The target is a PAS domain-containing protein from Parvibaculum.

Target sequence: MAFDDLLMRISNKALRDVAIHWNEARGQRRMPGWSDISPRAIARHLPLIWSWKYDALADVFIGRLAGEEIVQAFGENLRGKTGEEFFKNRGGEVLLARHRRVVTEPAIYHGQGAVFAHARRIVMGERIILPLAEDGEEGDGILGVTIYNFTDAGDDGGTSREDYAAEKGEFIPL

Starting binder sequence: SYKVKDENISVLINMLLDNFPYYFTKKDLKRFKELAKLYKKGEITEEQKEELKKLIDKYVNQFQ

Structure prediction before any mutation:
Amino acid sequence: MAFDDLLMRISNKALRDVAIHWNEARGQRRMPGWSDISPRAIARHLPLIWSWKYDALADVFIGRLAGEEIVQAFGENLRGKTGEEFFKNRGGEVLLARHRRVVTEPAIYHGQGAVFAHARRIVMGERIILPLAEDGEEGDGILGVTIYNFTDAGDDGGTSREDYAAEKGEFIPL
Amino acid sequence: SYKVKDENISVLINMLLDNFPYYFTKKDLKRFKELAKLYKKGEITEEQKEELKKLIDKYVNQFQ
Repeated sequence: MAFDDLLMRISNKALRDVAIHWNEARGQRRMPGWSDISPRAIARHLPLIWSWKYDALADVFIGRLAGEEIVQAFGENLRGKTGEEFFKNRGGEVLLARHRRVVTEPAIYHGQGAVFAHARRIVMGERIILPLAEDGEEGDGILGVTIYNFTDAGDDGGTSREDYAAEKGEFIPL
Repeated sequence: SYKVKDENISVLINMLLDNFPYYFTKKDLKRFKELAKLYKKGEITEEQKEELKKLIDKYVNQFQ
């Protein structure tokens, strides 16, 4: 799938804007480094942005940054935590496996649907996960953007959770 | 031009210090680190917080 085809499939403007910047920042390389990501280019979407560092030798993600909406969604900040610590008791094996594929293949992940399910609440949304490499070759981090589309139906109204679509995602090889 | 909102201060401190400390002048970097430390401890005055926000704005707006 070409990058332009991915952009057409992204429905949320913040995700598109960050993906466009990521693509511009990489230039001729497969991936930009974190140092190539402009604070100005992403600042207006910063509440939706998150990032992990990846230590390939230890196979460990370490929290770099999370915007306010990401912190509110999880009830805690990921900065400085390992992925294992942060995702403990949250279905972490699936999420960490997804992050590993993004950073190691490398690939872009784009997903829509039930991006959060906790305490009888299903939150629909969209996310994109973009790999990073300071040397342009060996993945050393990820940059993510997640939009949460909260419903106005109330969070305990007996709504069947079986009616919400599971997150449907794809990996776009680089 | 970008103007930082209070909820974004911590994230931008971290991003600027992690990636772009060498774009600061020596004077601004020293002051920025000092103010950032006060902010994270919850010991910053309103005047110091406004100074911190001006430094954030200055260095975010340097990037295209």

Every structure and every effect on binding described here is computed, not measured.

## Mutant 1: E7K

Could you tell me whether E7K improves the binder's affinity for the target?

Prediction: No, affinity is steady. Glu7, in the binder's first helix, rests against the target's Glu68, and lysine does the same. Reversing the charge beside an acid looks attractive, but no salt bridge forms. The starting design remains the parent sequence, the best design so far.

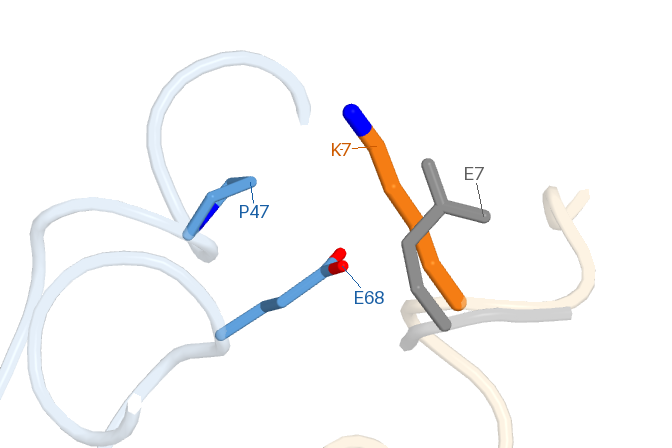
E7K near the target's Pro47 and Glu68, with the old side chain gray, the new one orange and target residues blue. In every panel, a dashed line is a polar contact in that particular model; the text follows the consensus of the predictions, so the two can differ.

## Mutant 2: N8M

Quick check on N8M: gain, loss, or wash?

Prediction: Loss. The binder's Asn8 lies against the target's Leu46, whereas the methionine mutant has no reliable pose. A longer side chain may not fit here, even beside a hydrophobic partner. The mutation is dropped.

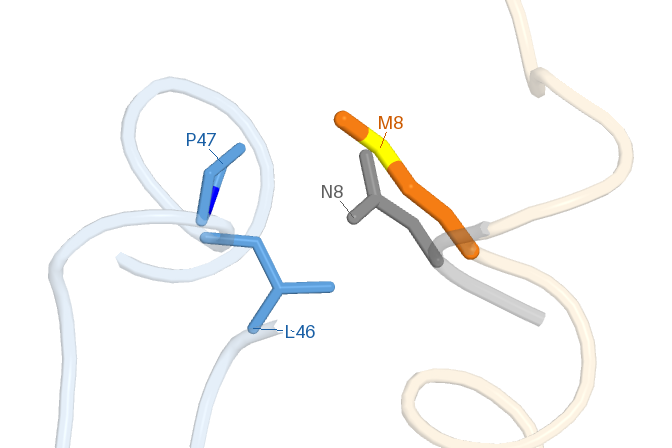
N8M with the target's Leu46 and Pro47.

## Mutant 3: E7K and N14Y

Is the E7K, N14Y mutant a stronger binder than the parent sequence, or a weaker one?

Prediction: A stronger binder. Lys7 still touches the target's Glu68. Tyr14 gives up asparagine's hydrogen bond to the target's Arg79 but keeps the packing, and an aromatic ring offers arginine a broad face to lie on. Since E7K alone is neutral, N14Y probably supplies the gain. Both mutations carry forward.

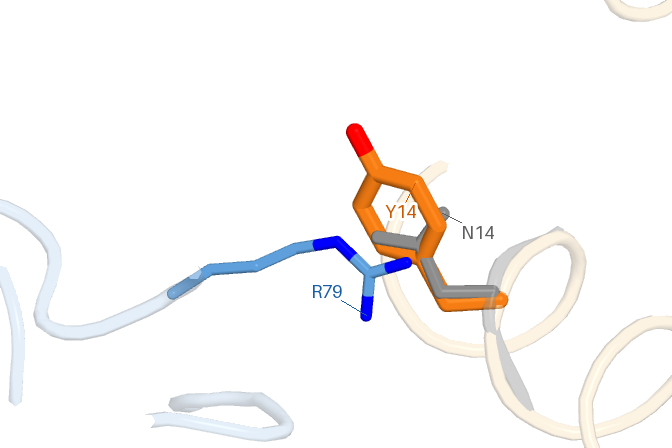
N14Y with the target's Arg79.

## Mutant 4: N8S

Does N8S improve affinity?

Prediction: No, affinity drops. Serine keeps asparagine's contact with the target's Leu46. The binder's Lys7 gains the target's Pro47 and a salt bridge to Glu69, while its Met15 loses the target's Ile42. These mixed changes do not clearly explain the drop. Asn8 stays.

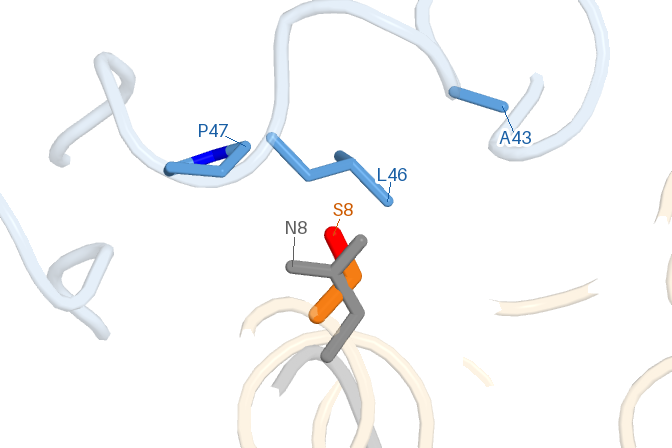
N8S with the target's Ala43, Leu46 and Pro47.

## Mutant 5: M15L

Is M15L a gain, a loss, or a wash?

Prediction: A loss. The binder's Met15 nestles among the target's Trp34, Ile37, Pro39 and Ile42. With leucine, the binder cannot be placed with confidence. Leucine is also hydrophobic but shorter and branched, so shape probably matters here. Met15 stays.

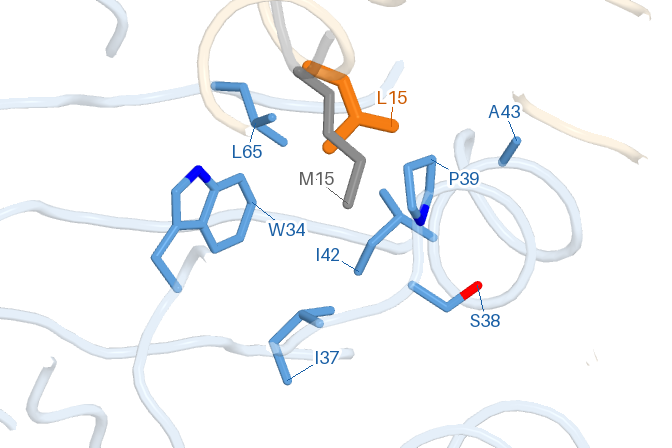
M15L amid the target's Trp34, Ile37, Pro39 and Ile42.

## Mutant 6: D18E

Which better describes the D18E mutant: a stronger binder or a weaker one?

Prediction: A far weaker one. The binder's Asp18 forms a salt bridge with the target's Arg79. Glutamate keeps the charge, yet yields no dependable pose, suggesting that one extra methylene misplaces the carboxylate. The parent sequence stands.

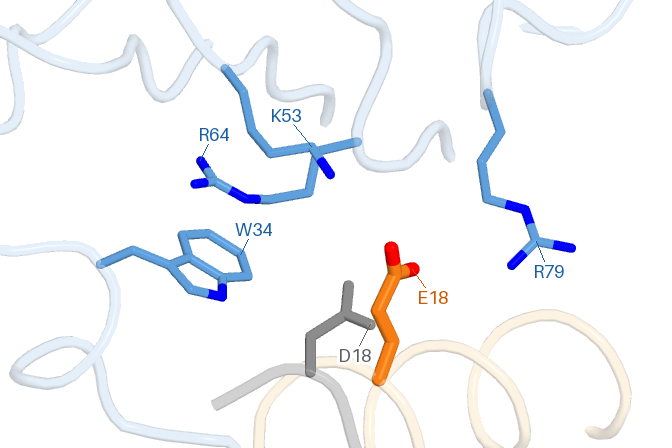
D18E with the target's Trp34, Lys53, Arg64 and Arg79.

## Mutant 7: M15Q and N19I

Do M15Q and N19I together improve affinity?

Prediction: No, affinity drops sharply, and the pose becomes uncertain. Glutamine puts a polar amide into Met15's hydrophobic seat, while isoleucine replaces the binder's Asn19, which sits against the target's Trp34 and Ser35. Either could be responsible, and neither is kept.

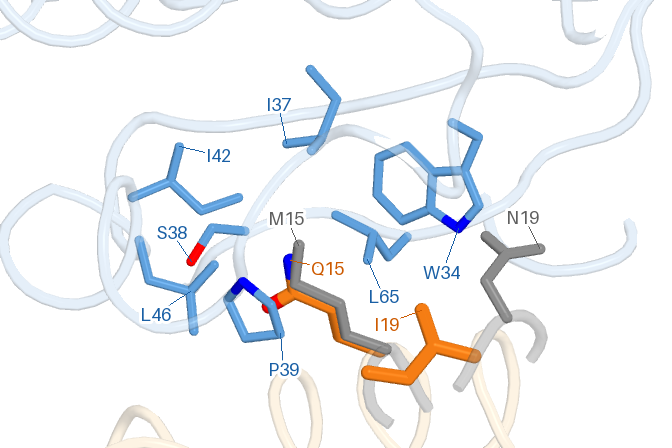
M15Q and N19I, with target residues including Trp34, Ile37, Pro39 and Ile42.

## Mutant 8: F20H

What about F20H: gain, loss, or wash?

Prediction: Wash. Like Phe20, histidine leans on the target's Pro39. It also touches Ser35 and hydrogen-bonds to the backbone of Ile37, though the cost of taking a polar ring out of water may cancel that benefit. Phe20 stays.

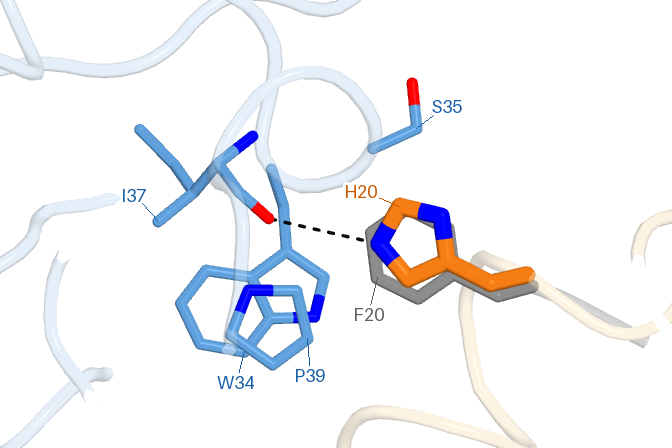
F20H with the target's Trp34, Ser35, Ile37 and Pro39.

## Mutant 9: V60M

Does V60M make a stronger binder or a weaker one?

Prediction: A stronger binder. Val60, in the binder's third helix, contacts the target's Pro39 and Arg40. Methionine keeps both and adds a hydrogen bond from its own backbone to Arg40. The binder's Tyr2 also reaches Arg40, although its Met15 loses the target's Ile42. The flexible side chain may help the binder settle around this arginine. V60M joins the parent sequence.

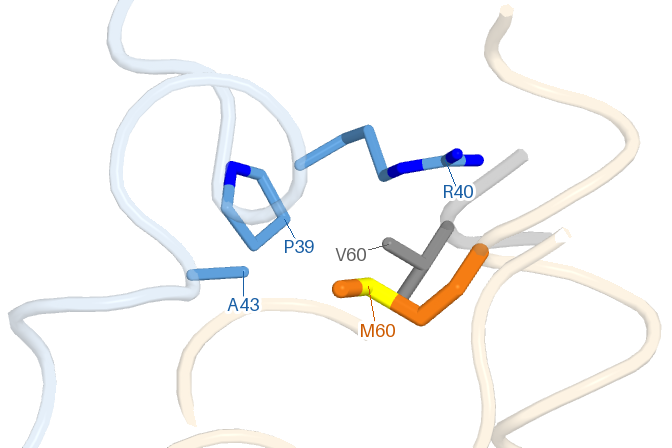
V60M with the target's Pro39, Arg40 and Ala43.

## Mutant 10: S1G and M15Y

Can you tell me whether S1G with M15Y improves affinity?

Prediction: No, affinity drops. The binder's first residue only grazes the target's Arg40, as serine or glycine. Tyr15 keeps the target's Trp34 and Pro39, adds Ile42, Leu46 and Leu65, and hydrogen-bonds to the Ile37 backbone. The binder's Asp18 regains a salt bridge to Arg79, but its Asn19 loses Ser35 and a hydrogen bond to the Trp34 backbone. The bulky ring may displace its neighbor, though the two mutations are not separated. Both are dropped.

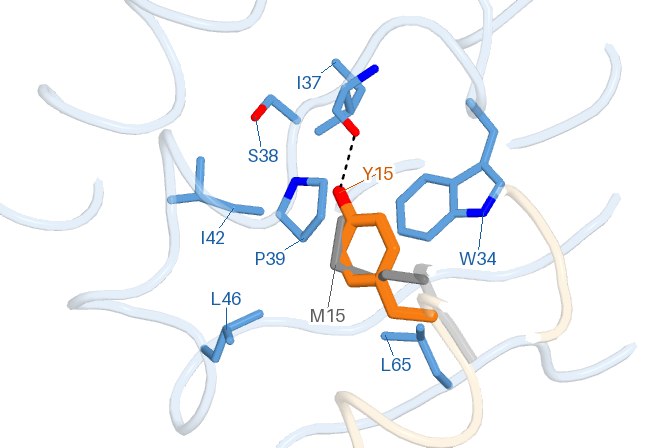
M15Y among the target's Trp34, Ile37, Pro39, Ile42, Leu46 and Leu65.

## Mutant 11: N8S

With Met60 in place, is N8S a gain, a loss, or a wash?

Prediction: A wash. Serine keeps the target's Leu46, and the binder's Lys7 again pairs with Glu69. Perhaps offsetting this, the binder's Asn19 loses its hold on the target's Trp34, and its Asn61 loses a hydrogen bond to Arg40. The parent sequence is unchanged.

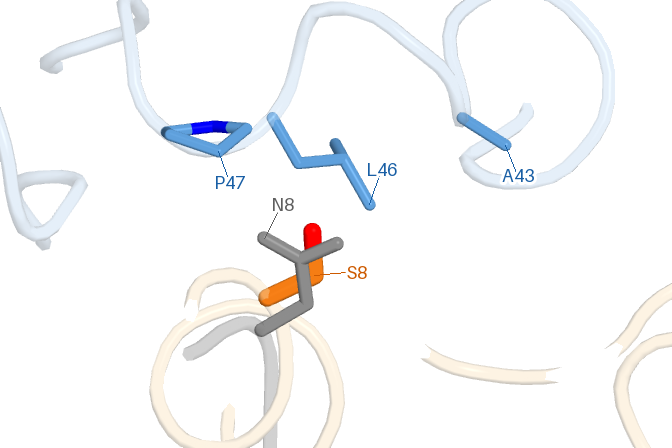
N8S beside the target's Ala43, Leu46 and Pro47.

## Mutant 12: Y2M and K7R

Is the Y2M, K7R mutant stronger or weaker than the parent sequence?

Prediction: Weaker. Tyr2, in the binder's opening loop, lies on the target's Arg40 and Ala43, while methionine makes no lasting contact. Arg7 keeps the target's Pro47 and adds salt bridges to Glu68 and Glu69. Elsewhere, the binder's Phe20 loses Pro39 and its Met60 loses the hydrogen bond to Arg40. The losses may outweigh the new charge pairs. Neither mutation is kept.

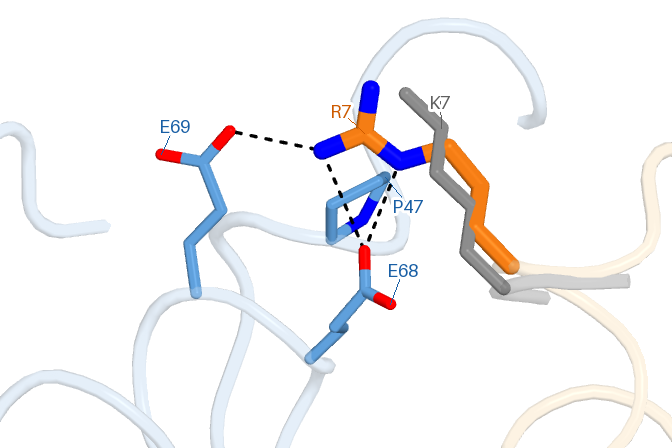
K7R with the target's Pro47, Glu68 and Glu69.

## Mutant 13: Y2F

Does Y2F improve affinity?

Prediction: No, affinity falls steeply. Phenylalanine retains the ring that meets the target's Arg40 and Ala43, yet no trustworthy pose emerges. This points to the hydroxyl, although Tyr2's contacts show no hydrogen bond to explain it. Tyr2 stays.

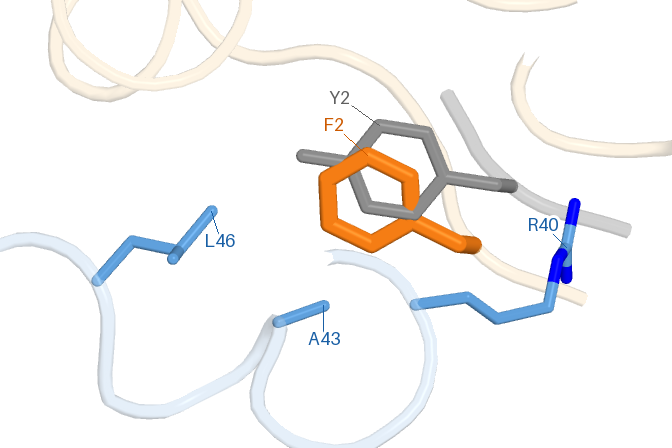
Y2F with the target's Arg40, Ala43 and Leu46.

## Mutant 14: Y23R

Quick check on Y23R: gain, loss, or wash?

Prediction: Gain. Neither tyrosine nor arginine at this first-helix position touches the target consistently, so contacts do not explain the result. An indirect effect on the binder's fold or charge is possible. Y23R carries forward.

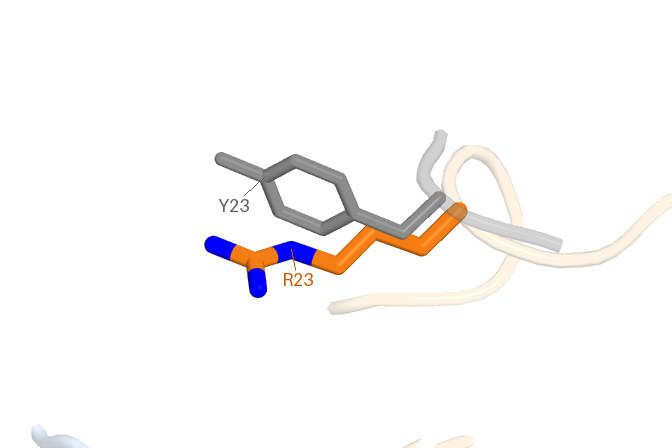
Y23R, with no target residue close enough to draw.

## Mutant 15: Y2K and L16I

Do Y2K and L16I make a stronger binder or a weaker one?

Prediction: A much weaker one. Lys2 loses tyrosine's contacts with the target's Arg40 and Ala43, and may be repelled by the arginine. Binder position 16 has no regular target contact before or after. The binder's Asp18 gains a hydrogen bond to Trp34 and its Phe63 reaches Ser38, but its Asn8 and Phe20 lose the target's Pro47 and Pro39, respectively. Losing Tyr2 is a plausible cause, though L16I may contribute. Both are dropped.

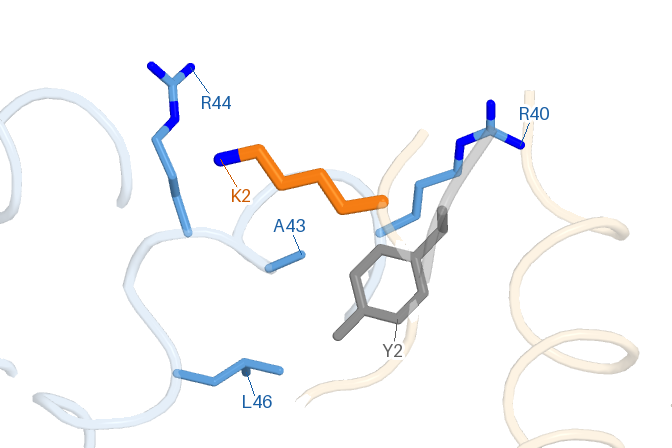
Y2K with the target's Arg40, Ala43, Arg44 and Leu46.

## Mutant 16: N8S

Now that the parent sequence has Arg23, does N8S improve affinity?

Prediction: Yes, affinity improves. Serine keeps the target's Leu46 but gives up Pro47. The binder's Lys7 pairs with Glu69, its Val11 reaches Ile49, and its Met15 gains Ile37. The salt bridge also appears in both earlier N8S mutants, so it cannot explain the gain alone. The added hydrophobic packing may be the difference, and the effect seems to depend on the surrounding sequence. N8S is kept.

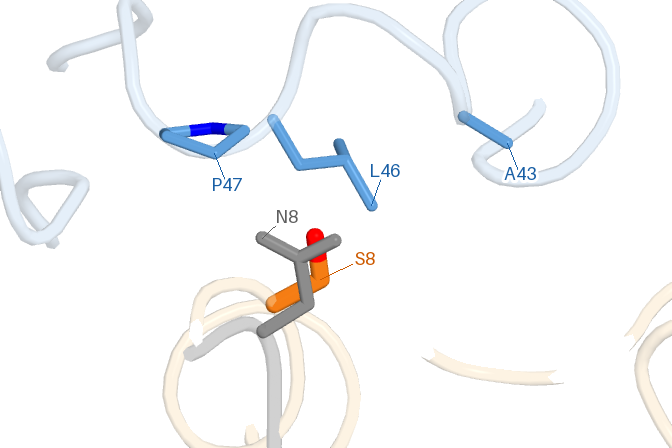
N8S next to the target's Ala43, Leu46 and Pro47.

## Mutant 17: M15A and N19I

Is M15A with N19I a gain, a loss, or a wash?

Prediction: A large loss, with no convincing pose. Alanine is probably too short to replace Met15 against the target's Trp34, Ile37 and Pro39, and isoleucine's side chain cannot make Asn19's hydrogen bond to the Trp34 backbone. Their separate costs are unknown, and both are dropped.

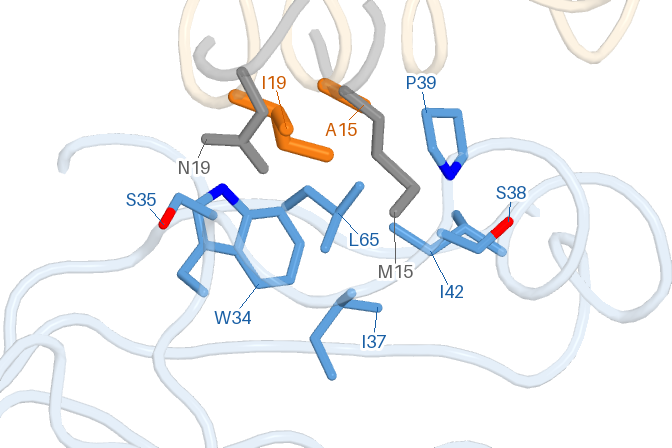
M15A and N19I with the target's Trp34, Ser35, Ile37 and Pro39.

## Mutant 18: S8W and N19F

Which better describes the S8W, N19F mutant: stronger or weaker?

Prediction: Far weaker, with an unresolved pose. Tryptophan may crowd the target's Leu46, where serine fits, and phenylalanine removes the amide that bonds to the target's Trp34 backbone. Either could account for the result. The parent sequence stands.

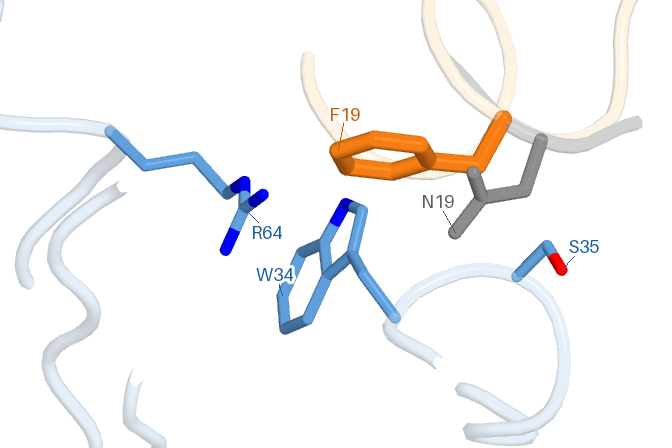
N19F laid onto the earlier design's pose, with the target's Trp34, Ser35 and Arg64.

## Mutant 19: Y2K and M15R

Could you tell me whether Y2K with M15R improves affinity?

Prediction: No, affinity drops heavily, and the binder's placement is unreliable. Lysine replaces the ring against the target's Arg40 and Ala43, while arginine brings a charge to the hydrophobic patch of Trp34, Ile37 and Pro39. Both look like poor matches, and neither is kept.

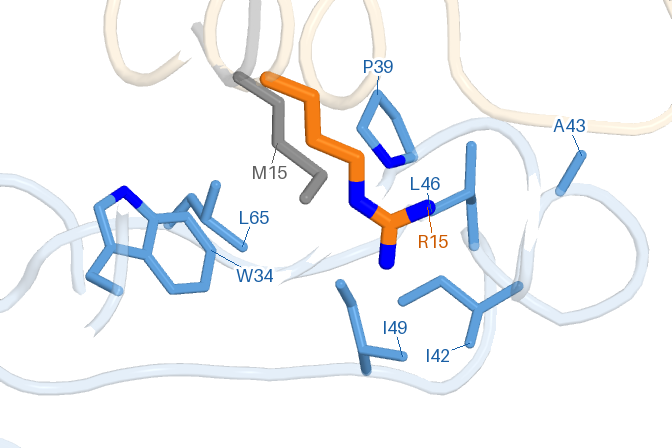
M15R laid onto the earlier design's pose, with target residues including Trp34, Pro39, Ile42 and Leu46.

## The best design

Mutant 16 is the best overall, carrying E7K, N8S, N14Y, Y23R and V60M. It is predicted to bind far better than the starting design, with a confidently modelled interface.

Final binder sequence: SYKVKDKSISVLIYMLLDNFPYRFTKKDLKRFKELAKLYKKGEITEEQKEELKKLIDKYMNQFQ

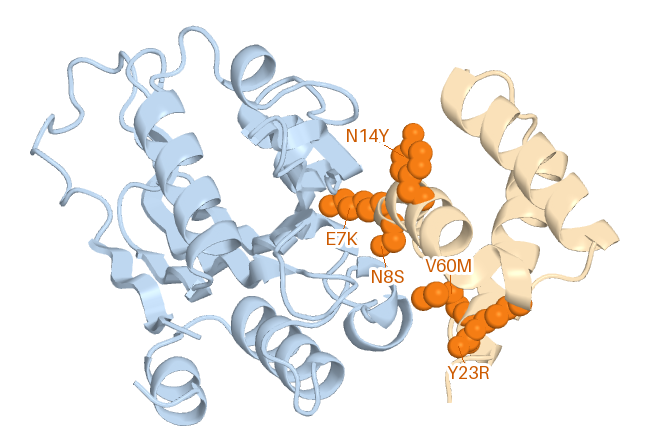
The final complex, with the target pale blue, the binder pale orange and side chains that differ from the start as orange spheres.

## What the target wants

The predictions favor a hydrophobic face on the binder's first helix. Met15 meets the target's Trp34, Ile37 and Pro39, while Val11 and Leu12, both left unmutated, cover Leu46 and its neighbors. Beside them, the models prefer aromatic Tyr14 against the target's Arg79 and Leu65, and short, polar Asp18 and Asn19, which both hydrogen-bond to Trp34 in the final design.

Around the target's Pro39 and Arg40, the predictions favor the binder's Tyr2 and Met60, accompanied by Phe63 and a ring at position 20, either phenylalanine or histidine. Binder position 8 suits a small side chain, with serine's advantage depending on context. Lys7 pairs with the target's Glu69 but brings no predicted gain alone, and Arg23 helps for reasons the contacts do not reveal.

The predictions argue against bulk at position 8, lengthening Asp18, and replacing Tyr2 or Met15, even with close relatives. Hydrophobic replacements for Asn19 also look unfavorable, though they appear only alongside other mutations.